Designing a minibinder against a protein-glutamate methylesterase

A phenylalanine juts from a helix of this Bacteroidota protein-glutamate methylesterase, at a site where aromatic rings sit among charged side chains. Facing it is a 64-residue minibinder with two helices. Every structure and binding effect here is a model's prediction, and none is an experimental finding.

The target sequence, possibly one domain of the protein: MNIPDQKFKVVVIGGSAGSFSVVSRILSQLDPSFSVPIVLCLHRLKHIRSGLVEGLNMKSKIPVVEPYDKDKLRPGIAMLAPSNYHLFVEFDGTVSLSTEEVNNHSRPSIDYAFSSAAFAFREKALGIILTGANRDGAQGIKCIHDKKGFTIVQDPASCEVDTMPRAALKLFTPNQVLKPDEIVQVLNQLKG

The starting binder: DDIDFESWSDEQLEAFAKFFARRLRGAFRLLARGKNPGEIMERIADLLRNFARAQAVRARRRRQ

That phenylalanine is the target's F119. At the outset, the binder's first helix lies across it and the target's F88 and Y112, while the second helix passes between it and the target's R122 and K147. Each variant mutates the binder and is compared with the baseline, the best design up to that point.

1. How would R to M at position 23 change the interaction with the target? Result: It is predicted to strengthen it greatly. In the binder's first helix, R23 rests against the target's F88 and forms a salt bridge with E90. Methionine keeps F88 and adds the target's F91 and S116, while the binder's neighboring R22 takes over the bridge to E90. A flexible, nonpolar side chain probably suits this aromatic patch better, and E90 still has a partner. M23 joins the baseline.

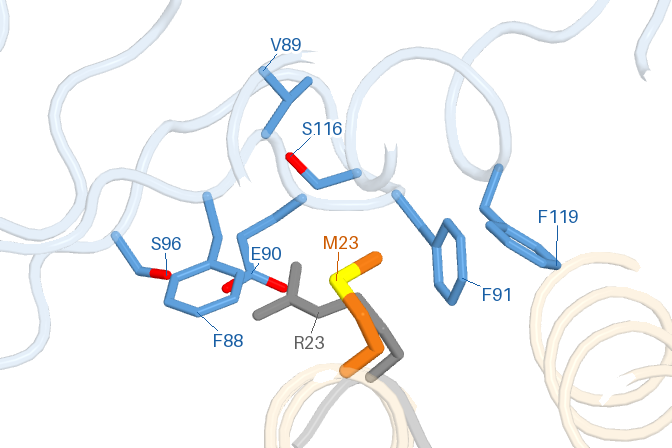
R to M at position 23, with the old side chain gray, the new one orange and target residues, including F88, E90, F91 and S116, blue. Dashes in these pictures mark polar contacts in a single prediction; only those that persist from model to model count as bonds in the text.

2. How should D to E at position 2 rank against the baseline? Result: Level with it in predicted binding. This residue sits in the binder's opening loop and only grazes the target's D146, with either side chain. A slightly longer acid finds no new partner, and D2 stays.

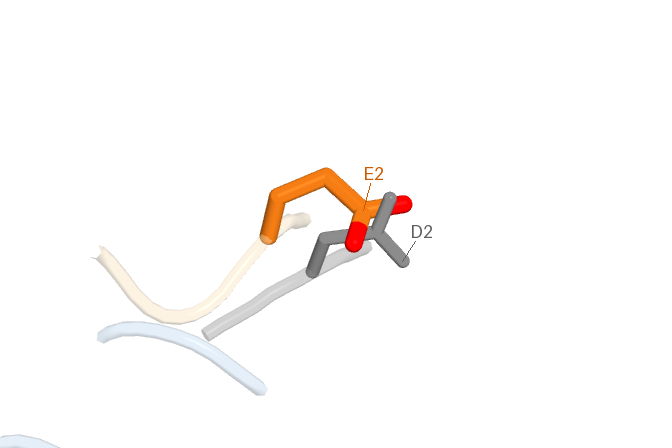
D to E at position 2, with no target residue close enough to draw.

3. Is the variant with N to Y at position 50 predicted to bind more strongly? Result: No, it appears to bind more weakly. Both side chains lie against the target's F119 from the binder's second helix. With tyrosine, however, the binder's F16 loses F119 and its W8 loses the target's C143. The larger ring may crowd an occupied area and unsettle these neighbors. N50 stays.

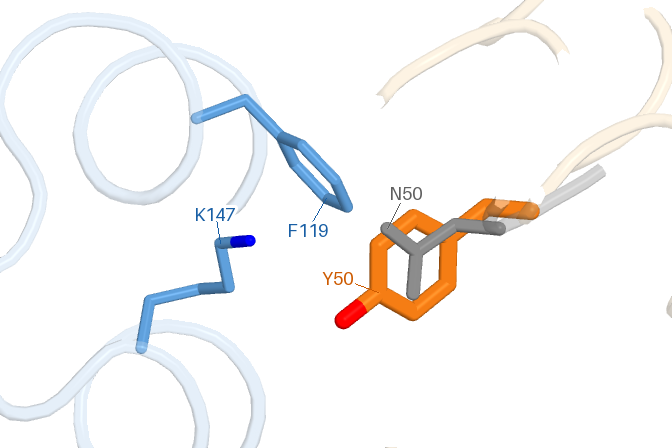
N to Y at position 50, near the target's F119 and K147.

4. What would R to D at position 25 do to the interaction? Result: It is expected to weaken it. R25, in the first helix, forms a salt bridge with E100 in a target loop. Aspartate makes no lasting contact, and the binder's F16 shifts from the target's F119 toward S115 and C143. Placing a negative charge near E100 plausibly causes repulsion. The baseline keeps R25.

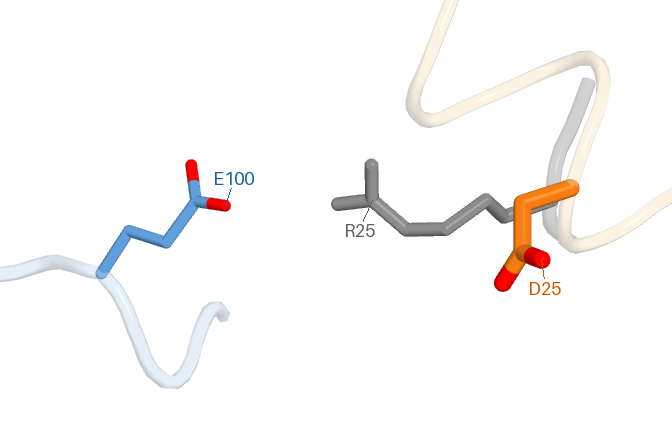
R to D at position 25, beside the target's E100.

5. Where should L to Q at position 30 rank? Result: About even with the baseline, by prediction. The binder's L30 leans on the target loop carrying F91 and D92. Glutamine gives up F91 but stays against D92 and hydrogen bonds to its backbone. The polar gain may offset the nonpolar loss, and L30 is retained.

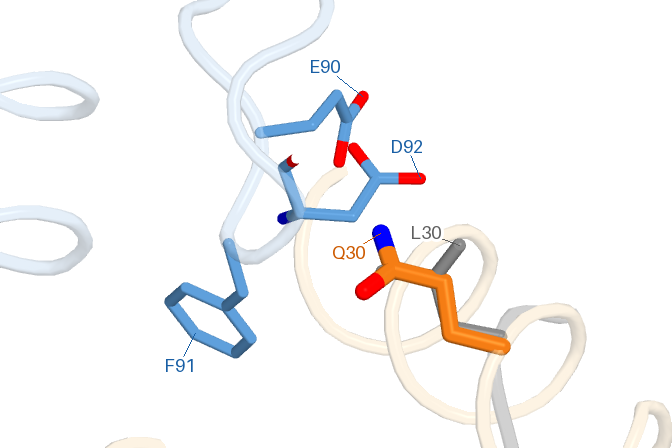
L to Q at position 30, next to the target's E90, F91 and D92.

6. Does A to K at position 15 improve predicted binding? Result: Yes, the variant appears to bind more strongly. Alanine, in the first helix, hardly reaches the target's Y112. Lysine runs along the target's V102, D111 and Y112, hydrogen bonds to S109 and forms salt bridges with D111 and D136, while its backbone bonds to Y112. The binder's F16 also trades F119 for the target's D111, S115 and Q139. Lysine seems well matched here, with a hydrocarbon stem for the nonpolar surface and a positive tip for the acids. K15 is carried forward.

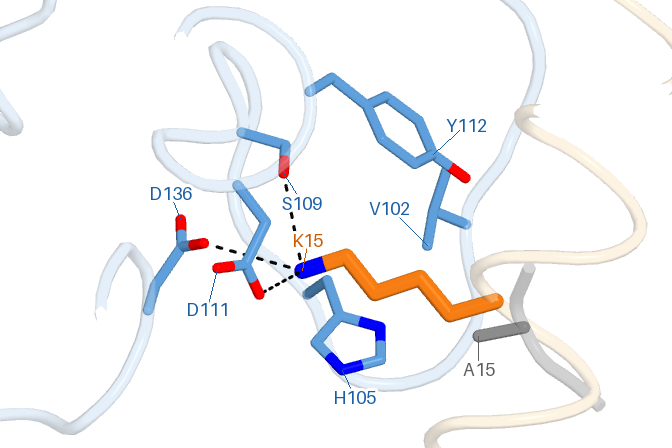
A to K at position 15, among the target's V102, S109, D111, Y112 and D136.

7. How would R to H at position 43 affect the interaction? Result: The model suggests it likely wouldn't change it. From the second helix, R43 lies against the target's F91 and R122, despite sharing the latter's charge, and hydrogen bonds to the backbone of A120. Histidine keeps only F91. Relief from charge repulsion may compensate for the lost contacts. R43 remains.

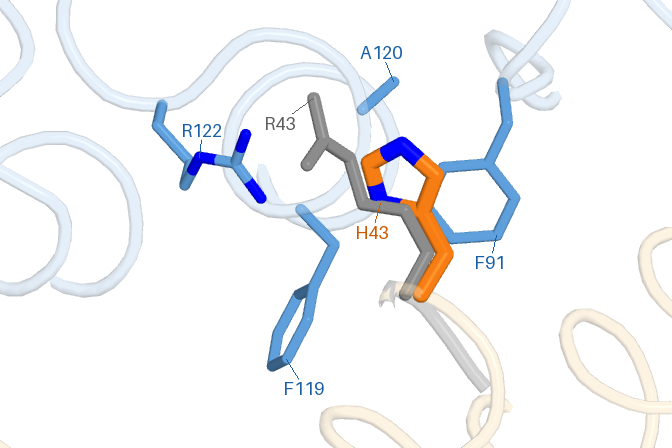
R to H at position 43, with the target's F91, F119, A120 and R122.

8. How should F to V at position 20 rank against the baseline? Result: Level with it in the prediction. F20, in the first helix, touches the target's F119, which the smaller valine no longer holds. The binder's F16 moves back onto F119, leaving D111 and S115, and may cover for the missing ring. The baseline keeps F20.

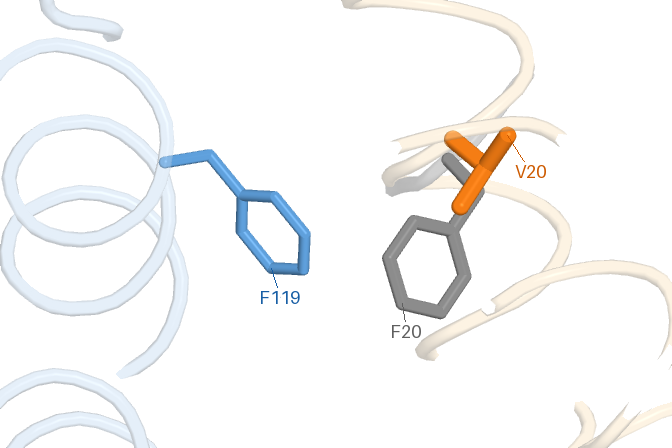
F to V at position 20, near the target's F119.

9. Is E to K at position 14 predicted to tighten binding? Result: No, the variant appears comparable. Neither side chain makes a sustained target contact from this spot in the first helix, which probably explains why reversing the charge matters so little. E14 stays.

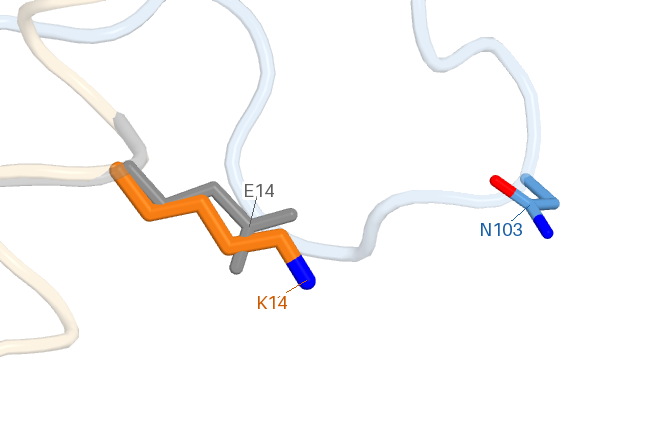
E to K at position 14, with the target's N103.

10. How would R to E at position 43 change the interaction? Result: It is predicted to weaken it sharply. Glutamate keeps the target's F91 and forms a salt bridge with R122, which looks attractive. But the bond to the target's A120 backbone goes, and the binder's E42 loses its own bridge to R122. The adjacent acids may be competing for one partner. Histidine also lacks the backbone bond and is tolerated, so that loss alone is an unlikely cause. R43 is kept.

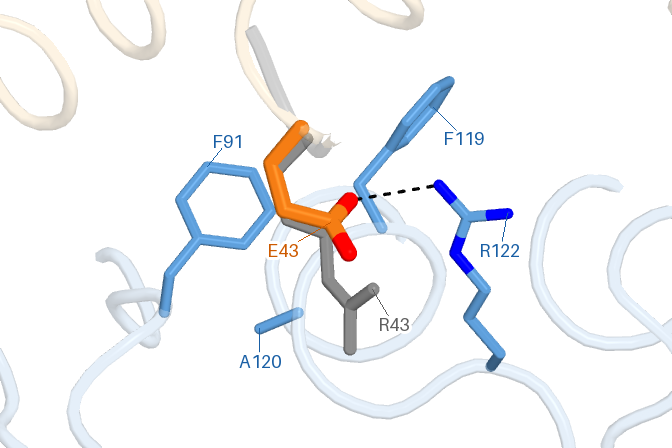
R to E at position 43, facing the target's F91, A120 and R122.

11. Where should F to K at position 19 rank? Result: Far below the baseline in predicted binding. F19 sits at the heart of the first helix's interface, nestled among the target's F88, Y112, S115, S116 and F119. The lysine variant cannot be placed on the target reliably, so its contacts are unknown. Removing the ring and pushing a charge into this largely aromatic hollow is the likely problem. F19 stays.

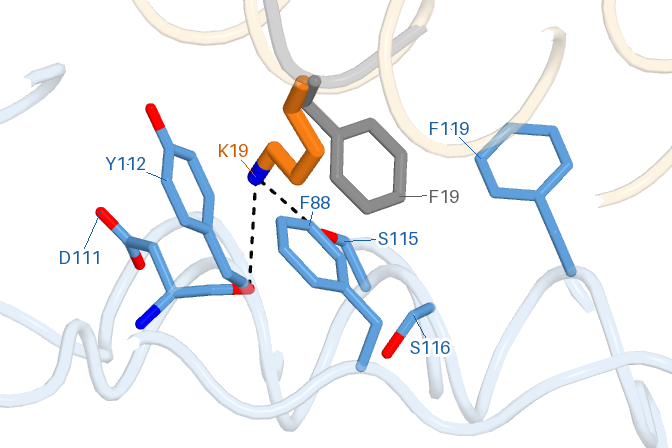
F to K at position 19, with the target's F88, Y112, S115, S116 and F119.

12. Is the variant with R to L at position 25 predicted to bind more strongly? Result: No, it appears much the same. Leucine loses the salt bridge with the target's E100 and makes no stable contact instead. That bridge therefore seems dispensable, which suggests that aspartate's earlier penalty comes more from its negative charge than from losing arginine. R25 is retained.

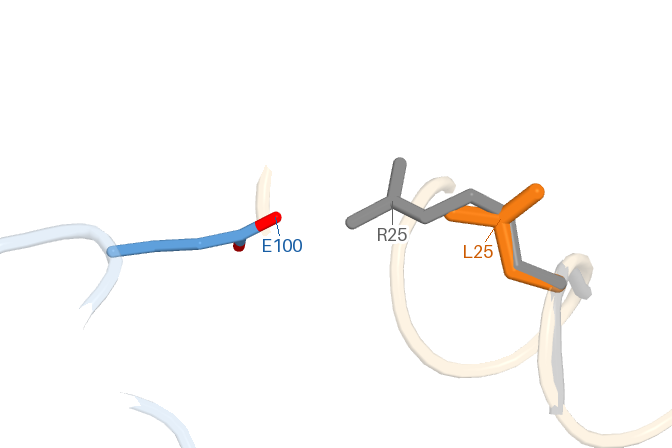
R to L at position 25, beside the target's E100.

13. How would Q to N at position 12, together with R to H at position 22, change the interaction? Result: The pair is predicted to strengthen it. Both sit in the first helix. Q12 hydrogen bonds to the target's Q139, which the shorter asparagine only brushes. H22 keeps arginine's contact with the target's F88 and its hydrogen bond to S96, and replaces the salt bridge to E90 with a hydrogen bond. Elsewhere, the binder's I3 meets the target's D146, and its K18 and R43 bond to the target backbone at E101 and F119, respectively. A compact, polar ring may suit these target strands, but neither mutation is tested alone, so neither can take the credit. Both enter the baseline.

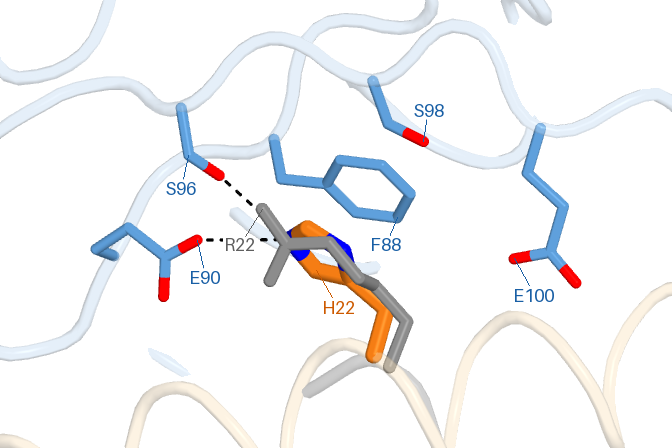
R to H at position 22, against the target's F88, E90 and S96.

14. How should R to T at position 43 rank against the baseline? Result: Far below it, according to the model. Threonine still touches the target's F91 but loses R122 and the backbone bonds to F119 and A120. The binder's I3 also lets go of the target's F119 and D146, and its W8 leaves C143. Histidine's local contacts are equally sparse, so these do not explain the gap. Threonine's short, branched shape may fill the space poorly or strain the helix. R43 stays.

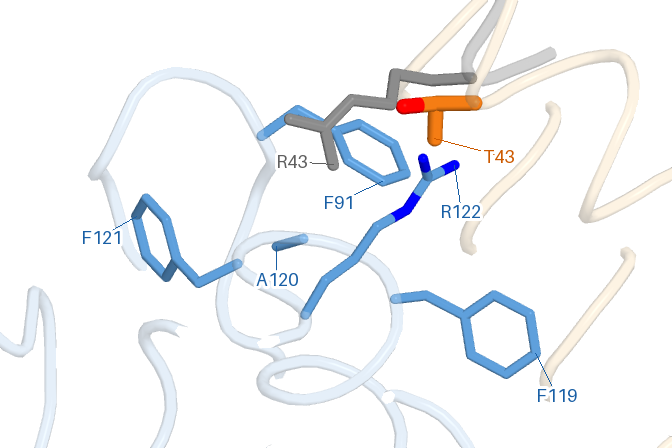
R to T at position 43, with the target's F91, F119, A120 and R122.

15. On the updated baseline, does D to E at position 2 improve predicted binding? Result: No, it again appears comparable. The binder's D2 has no persistent contact here, and glutamate only skims the target's D146, apparently too lightly to matter. D2 remains.

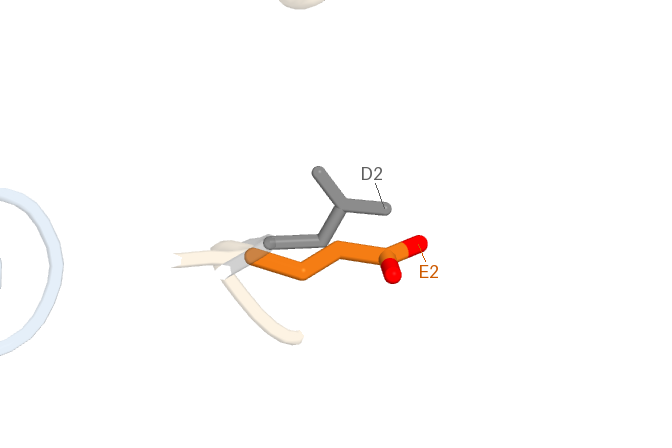
D to E at position 2 on the updated baseline, with no target residue near enough to show.

16. What would D to N at position 1 do to the interaction? Result: It is expected to leave it about the same. At the binder's tip, aspartate grazes the target's D146 and K148, while asparagine grazes K147. Such glancing contacts probably make the charge unimportant, and D1 stays.

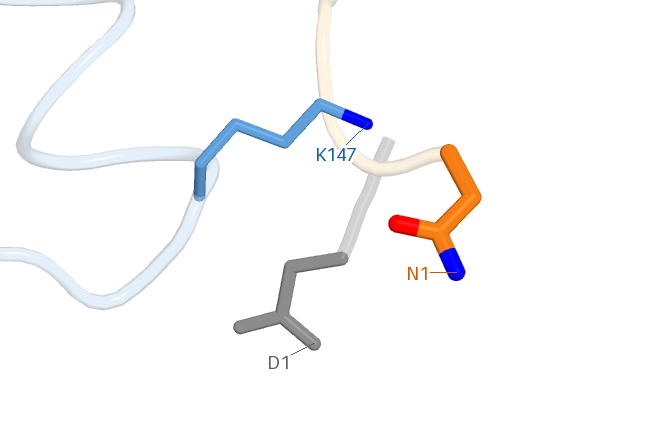
D to N at position 1, near the target's K147, with the old binder laid onto the new pose.

The best design is variant 13, which carries N12, K15, H22 and M23. It is predicted to bind far better than the starting binder, and its modelled interface is a confident one.

Its sequence: DDIDFESWSDENLEKFAKFFAHMLRGAFRLLARGKNPGEIMERIADLLRNFARAQAVRARRRRQ

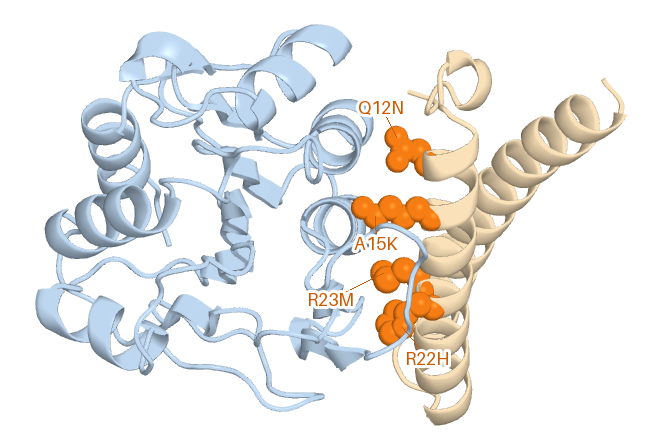
The final complex, with the target pale blue, the binder pale orange and the side chains that differ from the start as orange spheres.

So what does this target want? The predictions favor a nonpolar center on the binder's first helix: an aromatic ring at position 19 between the target's F88, Y112 and F119, and a flexible hydrophobic residue at 23 against F88 and F91. Beside that center, they favor a long, positive side chain at 15 reaching the target's D111 and D136. Histidine at 22, bonded to the target's E90 and S96, is supported only in combination with asparagine at 12. On the second helix, position 43 does best with arginine or histidine against the target's F91.

The predictions argue against lysine at 19, an acid at 25 near the target's E100, glutamate or threonine at 43, and a bulky tyrosine at 50. Binder positions 1, 2, 14, 20 and 30 tolerate the mutations tried, but offer no predicted gain from them.